User: The target is a DinB-like domain-containing protein from Ferroacidibacillus organovorans.

Target sequence: MFVTDKTMNLFLRISEYRVVGNYLPKVRRCLDSLNTQQLWEHETHEANSVGGILLHICEQFDRHTARYNQVGTVTAAGIEDYFPDMGLSPEELVAKIEETFTAWQRAIHELLSDESRVVDLFSIYHLIEHTSYHLGQIVDRVQRKTGESFQFVQKDLNERSLRAIVEDETVE

Starting antibody Fv, numbered sequentially along each chain: VH: EVQLVESGGGLIQPGGSLRLSCAASGLTIGRYRMSWVRQAPGKGLEWVSVIKKSGKTEYADSVKGRFTISRDNSKNTLYLQMNSLRAEDTAVYYCARTYNGKYSWGQGTLVTVSS VL: DIQMTQSPSSLSASVGDRVTITCQASQDVIFLLNWYQQKPGKAPKLLIYDSVILDTGVPSRFSGSGSGTDFTFTISSLQPEDIATYYCQQLISTPRTFGQGTRLEIK

Modelled complex:
Amino acid sequence: MFVTDKTMNLFLRISEYRVVGNYLPKVRRCLDSLNTQQLWEHETHEANSVGGILLHICEQFDRHTARYNQVGTVTAAGIEDYFPDMGLSPEELVAKIEETFTAWQRAIHELLSDESRVVDLFSIYHLIEHTSYHLGQIVDRVQRKTGESFQFVQKDLNERSLRAIVEDETVE
Amino acid sequence: EVQLVESGGGLIQPGGSLRLSCAASGLTIGRYRMSWVRQAPGKGLEWVSVIKKSGKTEYADSVKGRFTISRDNSKNTLYLQMNSLRAEDTAVYYCARTYNGKYSWGQGTLVTVSS
Amino acid sequence: DIQMTQSPSSLSASVGDRVTITCQASQDVIFLLNWYQQKPGKAPKLLIYDSVILDTGVPSRFSGSGSGTDFTFTISSLQPEDIATYYCQQLISTPRTFGQGTRLEIK
Repeated sequence: MFVTDKTMNLFLRISEYRVVGNYLPKVRRCLDSLNTQQLWEHETHEANSVGGILLHICEQFDRHTARYNQVGTVTAAGIEDYFPDMGLSPEELVAKIEETFTAWQRAIHELLSDESRVVDLFSIYHLIEHTSYHLGQIVDRVQRKTGESFQFVQKDLNERSLRAIVEDETVE
Repeated sequence: EVQLVESGGGLIQPGGSLRLSCAASGLTIGRYRMSWVRQAPGKGLEWVSVIKKSGKTEYADSVKGRFTISRDNSKNTLYLQMNSLRAEDTAVYYCARTYNGKYSWGQGTLVTVSS
Repeated sequence: DIQMTQSPSSLSASVGDRVTITCQASQDVIFLLNWYQQKPGKAPKLLIYDSVILDTGVPSRFSGSGSGTDFTFTISSLQPEDIATYYCQQLISTPRTFGQGTRLEIK
């Protein structure tokens, strides 16, 4: 797929903002509301735990980060069934997610610094879309488990605000 | 290499006027968000003013109505016109460019407002 | 305006010590936070931008972490040349305010 350098840089910055500026704070807030038992419990025999879904997301990000750091492409084969059960505390899992998202953020900045690189738009778009889907799933479950209302919609950064931040910082 | 060189600082009496200049090399000044930041002696950094790529300007409340940021793209130079100067405007004034979250700073020029 | 509060205002540490400085924003700044080093008589020098990204040529002993409102700047092993004042700055909204600074000295 052909994309201009300006458009690709904007897409990378928007993606960074979504992951680190939007998704990560929501994950932190959800995990702050859970104990270890709630994190790993299965609501039904077939349902993945909140912890399992979060580790699934981490695995996707780790594979994308590895892909960006290598010459060539790496497929995400087998990821769709990877929802591991582990015994991490909420605090341990937050640390793992922060490390994962920060490593990904650094890889995005390496892509931004090299205008000659080819960026796989389909892969990044899918990562953002898939993470957003699972985050919605997690937020809903956590609010039902705890009785809390996070009010993320009222505090979320809207499209106008994001545009103002990101576009003013780029070269025309 | 990006270089920003401020000039035009000096000693001025309260109520006076002074124009600071920031000459840029290694970048086209009109393509970037450009700012002035100041530091009073022994004090911290204070954001003063910005001119955006669009040409829109914003000012700290402490200088609004007295200071004017502008640029001359043909000379690749940023300006700060300072009117109705007060003793509390005494500071080193830095010019800065922002690109992808990174601030690049000039060396600063000292403005002293004293009778 | 977004208020940026640094802690501590000053500290003394020995060469080789791990040094930690915190910065708290009065409102969510997402990851748009920079750390600067300023030595006497010099312009500020950018060390870290976007909360976690080292600027080119900055030694690996410097690091940043955090997002939202709570940020941490760390020197893993303090060196004599790290004597300076350190500032955080939020970049999400105008005025792009600075923290009050943290003066770091060697014991």

Reply: All structures and binding effects discussed here come from computation, and none is an experimental measurement.

User: What happens with heavy Lys53→Asn and light Asp50→Thr?

Reply: The pair is predicted to impair binding. In the parent sequence, heavy Lys53 hydrogen-bonds to the backbone of target Glu167 and Thr170. Light Asp50 forms a salt bridge with target Arg13 and hydrogen bonds with Gln105 and His109. The shorter, neutral replacements may not sustain these links, but the mutant cannot be placed reliably, and neither mutation is isolated.

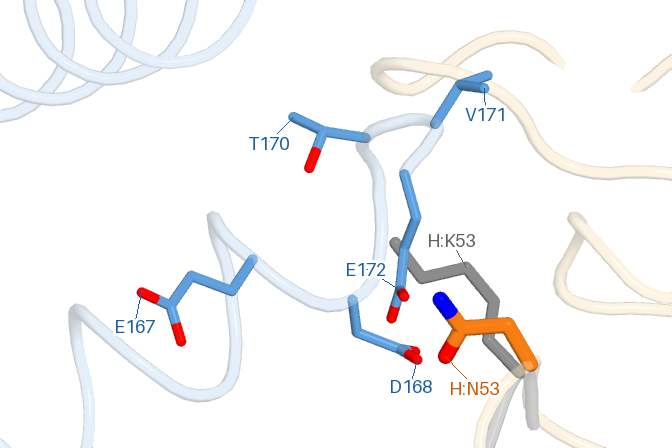
Heavy Lys53→Asn overlaid on the parent pose near target Glu167, Asp168 and Thr170, with the old side chain gray, the new one orange and target residues blue. Throughout, dashed lines are the polar contacts of just the one model drawn; the discussion ignores those that don't recur across predictions.

User: What about heavy Arg31→Leu with heavy Arg33→Asp?

Reply: Predicted affinity decreases sharply, and no dependable pose emerges. Heavy Arg31 only grazes target Thr170 and Val171 in the parent sequence, whereas heavy Arg33 forms a salt bridge with target Asp168. An aspartate there would face a like charge, a plausible cause, though Leu31 may contribute.

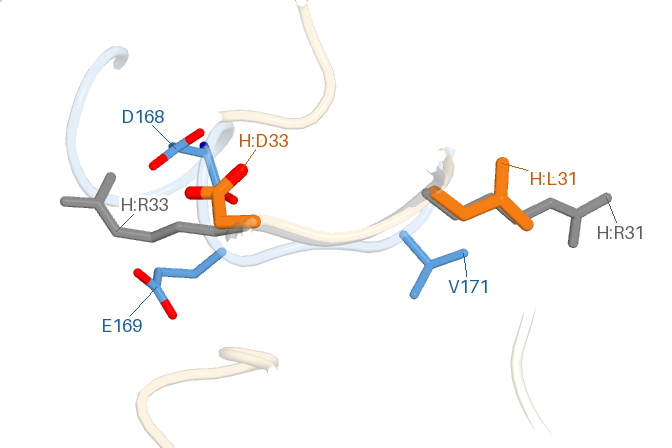
Heavy Arg31→Leu and Arg33→Asp overlaid on the parent pose beside target Asp168, Glu169 and Val171.

User: And light Ile30→Arg with light Tyr49→Glu?

Reply: This mutant is predicted to bind much more weakly. Light Ile30 normally rests against target Tyr17 and Gly21, and the framework residue light Tyr49 against target His109. Both mutations put charge where neutral side chains pack, which may be costly, although the new contacts are uncertain.

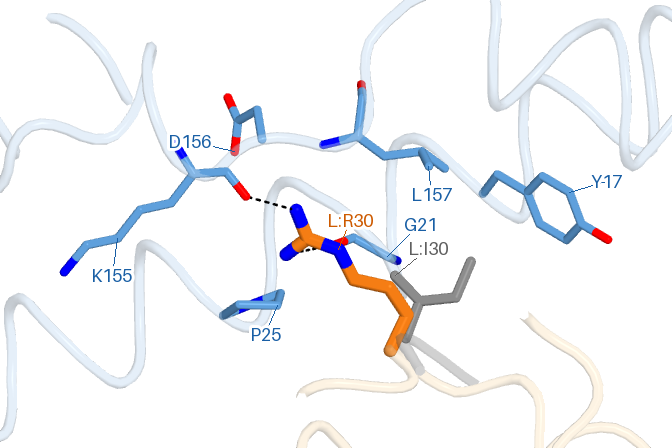
Light Ile30→Arg near target Tyr17, Gly21 and Leu157.

User: How does light Val52→Ile with light Arg96→Thr fare?

Reply: Predicted binding is essentially unchanged, so the parent sequence stays. Light Ile52 keeps valine's contact with target Thr102 and also reaches Gln105. Light Thr96 gives up arginine's salt bridge to target Glu169, and heavy Gly101 loses its backbone hydrogen bond to that residue. Either those links matter little or the extra packing offsets their loss.

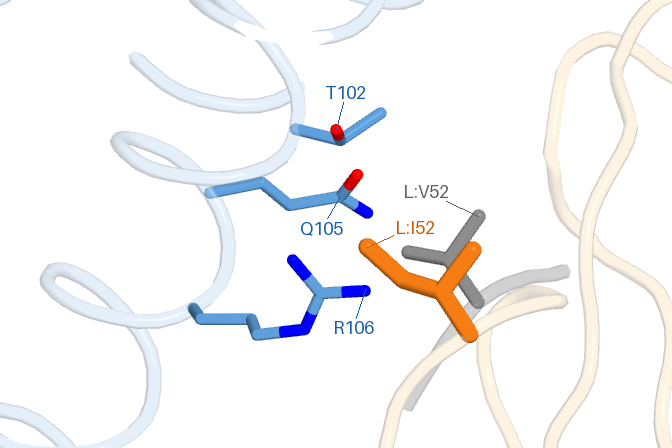
Light Val52→Ile beside target Thr102, Gln105 and Arg106.

User: What do heavy Tyr99→Gly and light Phe31→Asp do?

Reply: Computed binding goes down steeply, with no trustworthy pose. In the parent sequence, heavy Tyr99 covers target Val171, and light Phe31 lies along a target helix at Glu16, Tyr17, Val20 and Gly21. Both rings disappear, and an acid is introduced near Glu16, so lost packing and repulsion could each play a part.

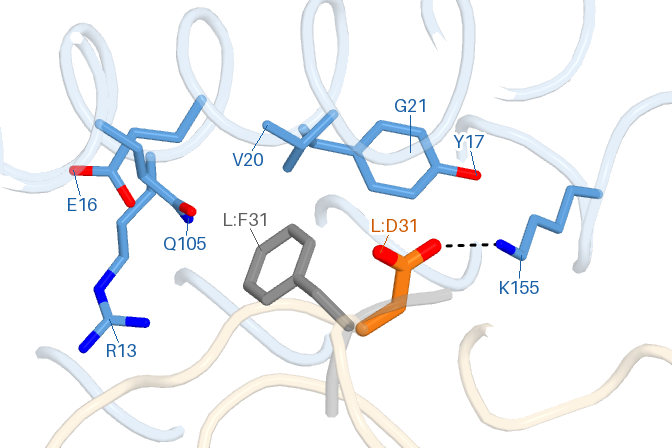
Light Phe31→Asp near target Glu16, Tyr17, Val20 and Gly21.

User: What about heavy Lys53→Arg alone?

Reply: Predicted binding is reduced. Heavy Arg53 hydrogen-bonds to target Thr170 and adds a salt bridge to Glu172, but drops lysine's contacts with Glu167 and Asp168. Elsewhere, light Leu32 gains contact with target Ile165, while heavy Asn100 loses its backbone bond to target Glu169 and light Phe31 leaves target Gly21. Lysine's shape therefore seems to matter as well as its charge.

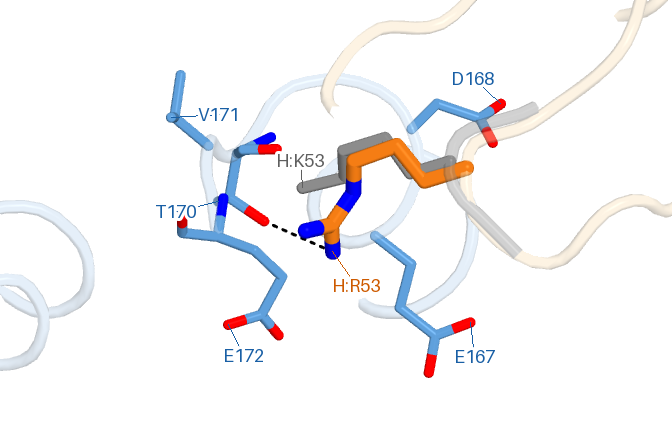
Heavy Lys53→Arg among target Glu167, Asp168, Thr170 and Glu172.

User: And light Val52→Ser with light Arg96→Lys?

Reply: Together they are predicted to impair binding severely. Serine offers less nonpolar surface than light Val52 presents to target Thr102, and lysine may not reproduce the bridge from light Arg96 to target Glu169. Yet the Thr96 mutant tolerates losing that bridge, and with no reliable pose here, the cause stays open.

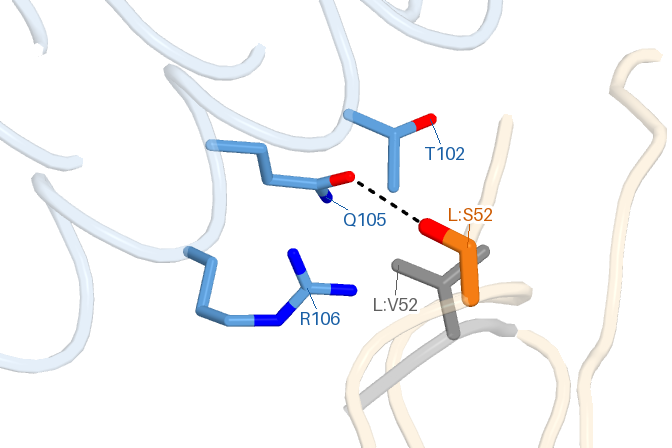
Light Val52→Ser beside target Thr102, Gln105 and Arg106.

User: Suppose light Arg96→Lys is paired with light Phe31→Ile.

Reply: Predicted affinity decreases greatly, and the placement is again uncertain. Isoleucine is hydrophobic, but branches close to the backbone and may not match phenylalanine's reach across target Glu16, Tyr17, Val20 and Gly21. Light Lys96 also features in the previous mutant, so it is equally suspect.

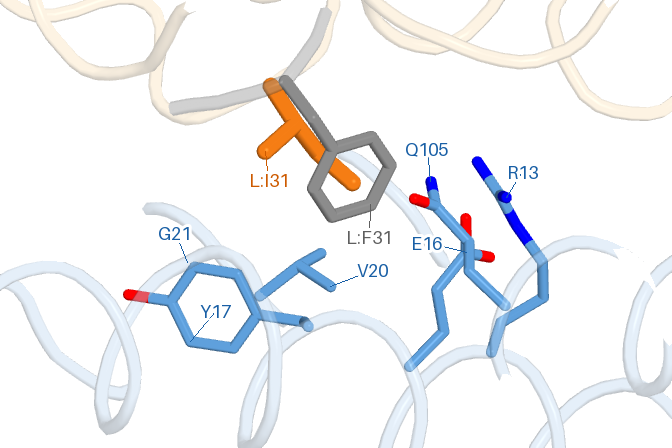
Light Phe31→Ile near target Glu16, Tyr17 and Val20.

User: What happens with light Leu32→Tyr and light Val52→Leu?

Reply: Computed binding stays about level, and the parent sequence is kept. Light Tyr32 settles against target Ile165, which leucine only brushes. Light Leu52 adds target Arg106 to the existing Thr102 contact, and light Ile30 reaches target Leu157. The larger side chains appear to fit without bringing a net benefit.

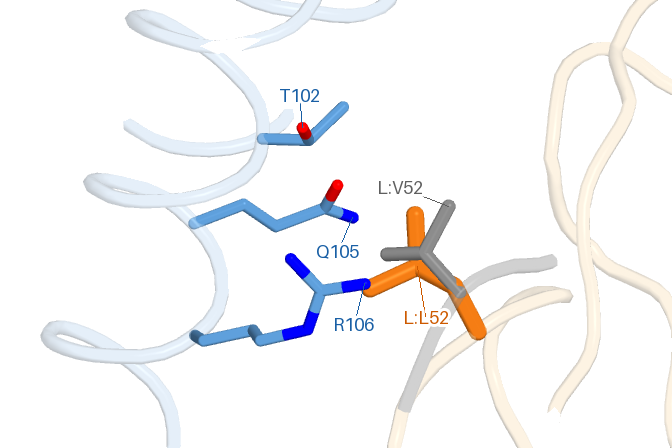
Light Val52→Leu beside target Thr102, Gln105 and Arg106.

User: And heavy Thr98→Gln with light Phe31→Ile?

Reply: The mutant is predicted to bind far more weakly and has no convincing pose. Heavy Thr98 makes only marginal contact with target Glu169, while light Phe31 packs broadly against the helix carrying target Tyr17. Another large drop with light Ile31 suggests a poor fit there, though heavy Gln98 could also disturb its own loop.

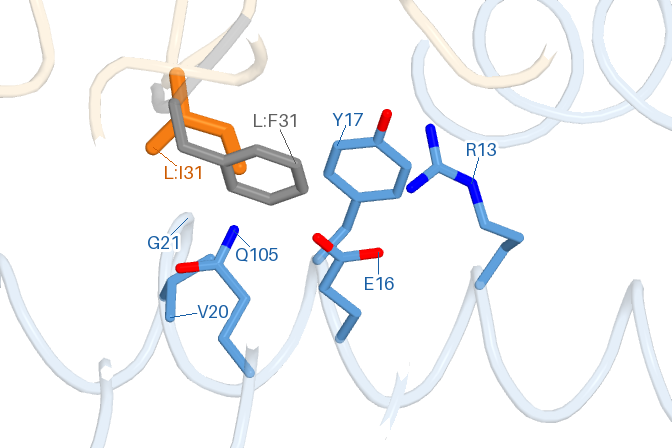
Light Phe31→Ile with target Arg13, Glu16, Tyr17 and Val20.

User: What about heavy Arg33→Asn with heavy Gly101→Ser?

Reply: Predicted binding is improved, and this mutant becomes the parent sequence. Heavy Asn33 hydrogen-bonds to the backbone of target Asp168, while heavy Lys52 takes over the salt bridge. Heavy Ser101 lacks glycine's backbone bond to target Glu169 and only skims it and Arg13. Light Ile30 gains target Leu157, and light Val52 gains a backbone hydrogen bond with target Arg106, although heavy Lys53 stops packing against Asp168 and light Phe31 leaves target Gly21. The rearrangement around Asp168 may explain the gain, but neither mutation can be credited alone.

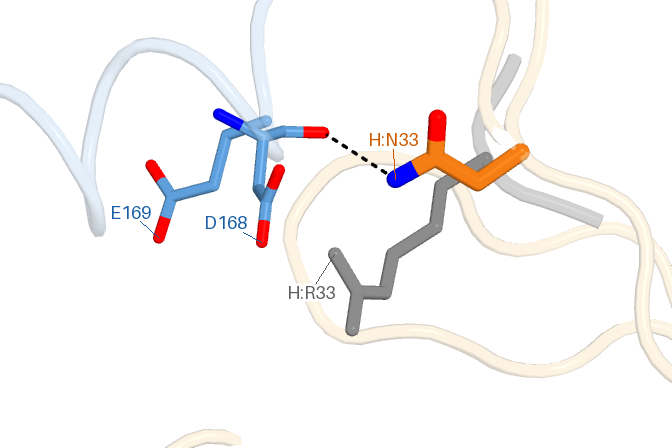
Heavy Arg33→Asn beside target Asp168 and Glu169.

User: On that parent sequence, what do light Phe31→Met and light Arg96→Tyr do?

Reply: Computed binding goes up, so both are carried forward. Light Met31 preserves the contacts with target Glu16, Tyr17 and Val20, perhaps because its long, flexible side chain adapts to the helix. Light Arg96, which by now pairs with target Asp168, gives way to a tyrosine that hardly meets it. Heavy Lys52 gains packing against Asp168, and light Ile30 against target Val20, which may outweigh the lost salt bridge.

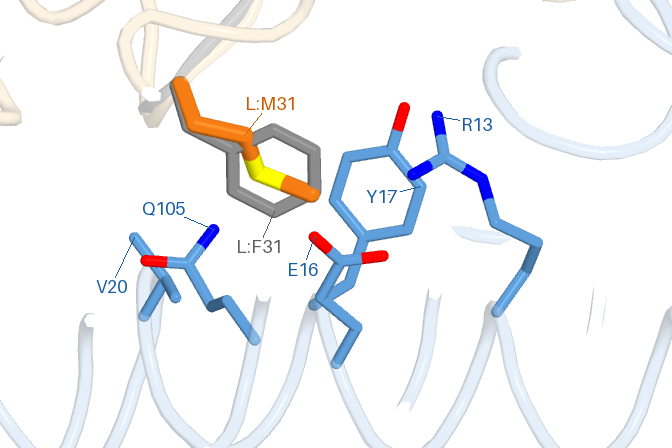
Light Phe31→Met near target Glu16, Tyr17 and Val20.

User: What does light Ile53→Ser do by itself?

Reply: It is predicted to improve binding and joins the parent sequence. Light Ile53 lies against target Arg106 and His109. Serine gives up the Arg106 contact but stays against His109 and hydrogen-bonds to it. Light Tyr49 also regains contact with His109, while light Ile30 loses target Gly21. A small hydroxyl side chain seems to suit this polar spot better than hydrophobic bulk.

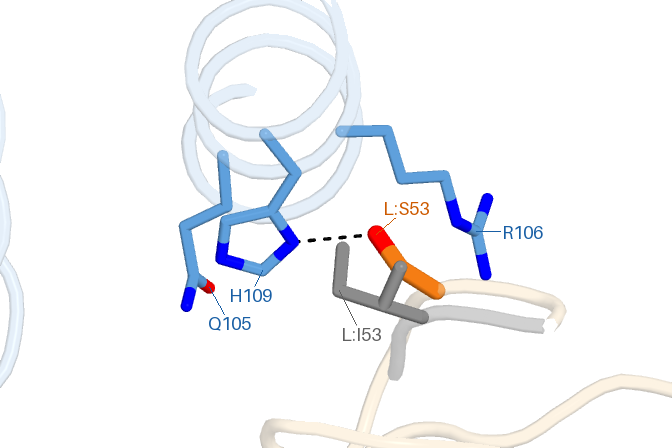
Light Ile53→Ser beside target Gln105, Arg106 and His109.

User: And heavy Tyr99→Gln with light Met31→Val?

Reply: Predicted affinity decreases, so neither is kept. Heavy Gln99 loses tyrosine's hold on target Val171, and light Val31 touches target Glu16 but no longer Tyr17 or Val20. Heavy Asn33 and Ser101 also lose hydrogen bonds to target Asp168 and Arg13, respectively. New ones, from heavy Lys53 to target Asp168 and light Asp28 to target Tyr17, apparently cannot make up for these losses.

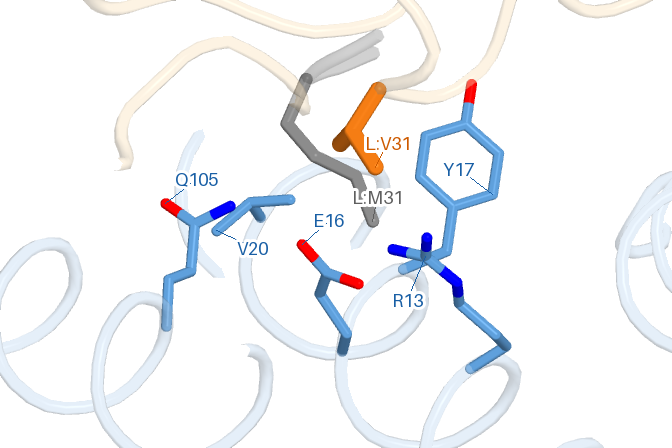
Light Met31→Val near target Glu16, Tyr17 and Val20.

User: Which design comes out best overall?

Reply: It carries heavy Arg33→Asn and Gly101→Ser with light Phe31→Met, Ile53→Ser and Arg96→Tyr. It is predicted to bind much more tightly than the starting antibody, with a confidently modelled interface.

Its sequence is: VH: EVQLVESGGGLIQPGGSLRLSCAASGLTIGRYNMSWVRQAPGKGLEWVSVIKKSGKTEYADSVKGRFTISRDNSKNTLYLQMNSLRAEDTAVYYCARTYNSKYSWGQGTLVTVSS VL: DIQMTQSPSSLSASVGDRVTITCQASQDVIMLLNWYQQKPGKAPKLLIYDSVSLDTGVPSRFSGSGSGTDFTFTISSLQPEDIATYYCQQLISTPYTFGQGTRLEIK

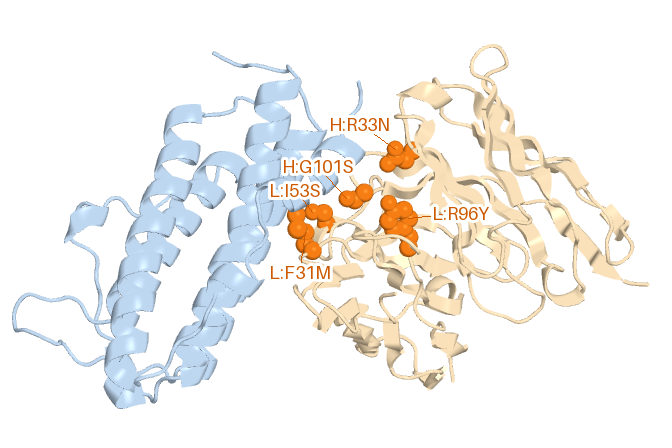
The whole final complex, with the target pale blue, the antibody pale orange and side chains that differ from the start as orange spheres.

User: What does this target want from a binder?

Reply: The predictions favor nonpolar packing along the helix bearing target Tyr17 and Val20, with isoleucine at light 30 and methionine or phenylalanine at light 31. Light Asp50 pairs with target Arg13, and heavy Ser101 hydrogen-bonds to it. On the helix from target Thr102 to His109, they favor an aliphatic residue at light 52, serine at light 53 and tyrosine at light 49.

Near the target's acidic C-terminus, the favored arrangement has heavy Asn33 and Lys52 holding target Asp168, heavy Lys53 bonding to the backbone of target Glu167 and Thr170, and heavy Tyr99 covering target Val171. The salt bridge from light 96 appears dispensable.

The predictions disfavor arginine at heavy 53. They also argue against acids at heavy 33 and light 31 or 49, arginine at light 30, isoleucine or valine at light 31, lysine at light 96 and loss of the heavy Tyr99 ring, though that evidence comes only from paired mutations.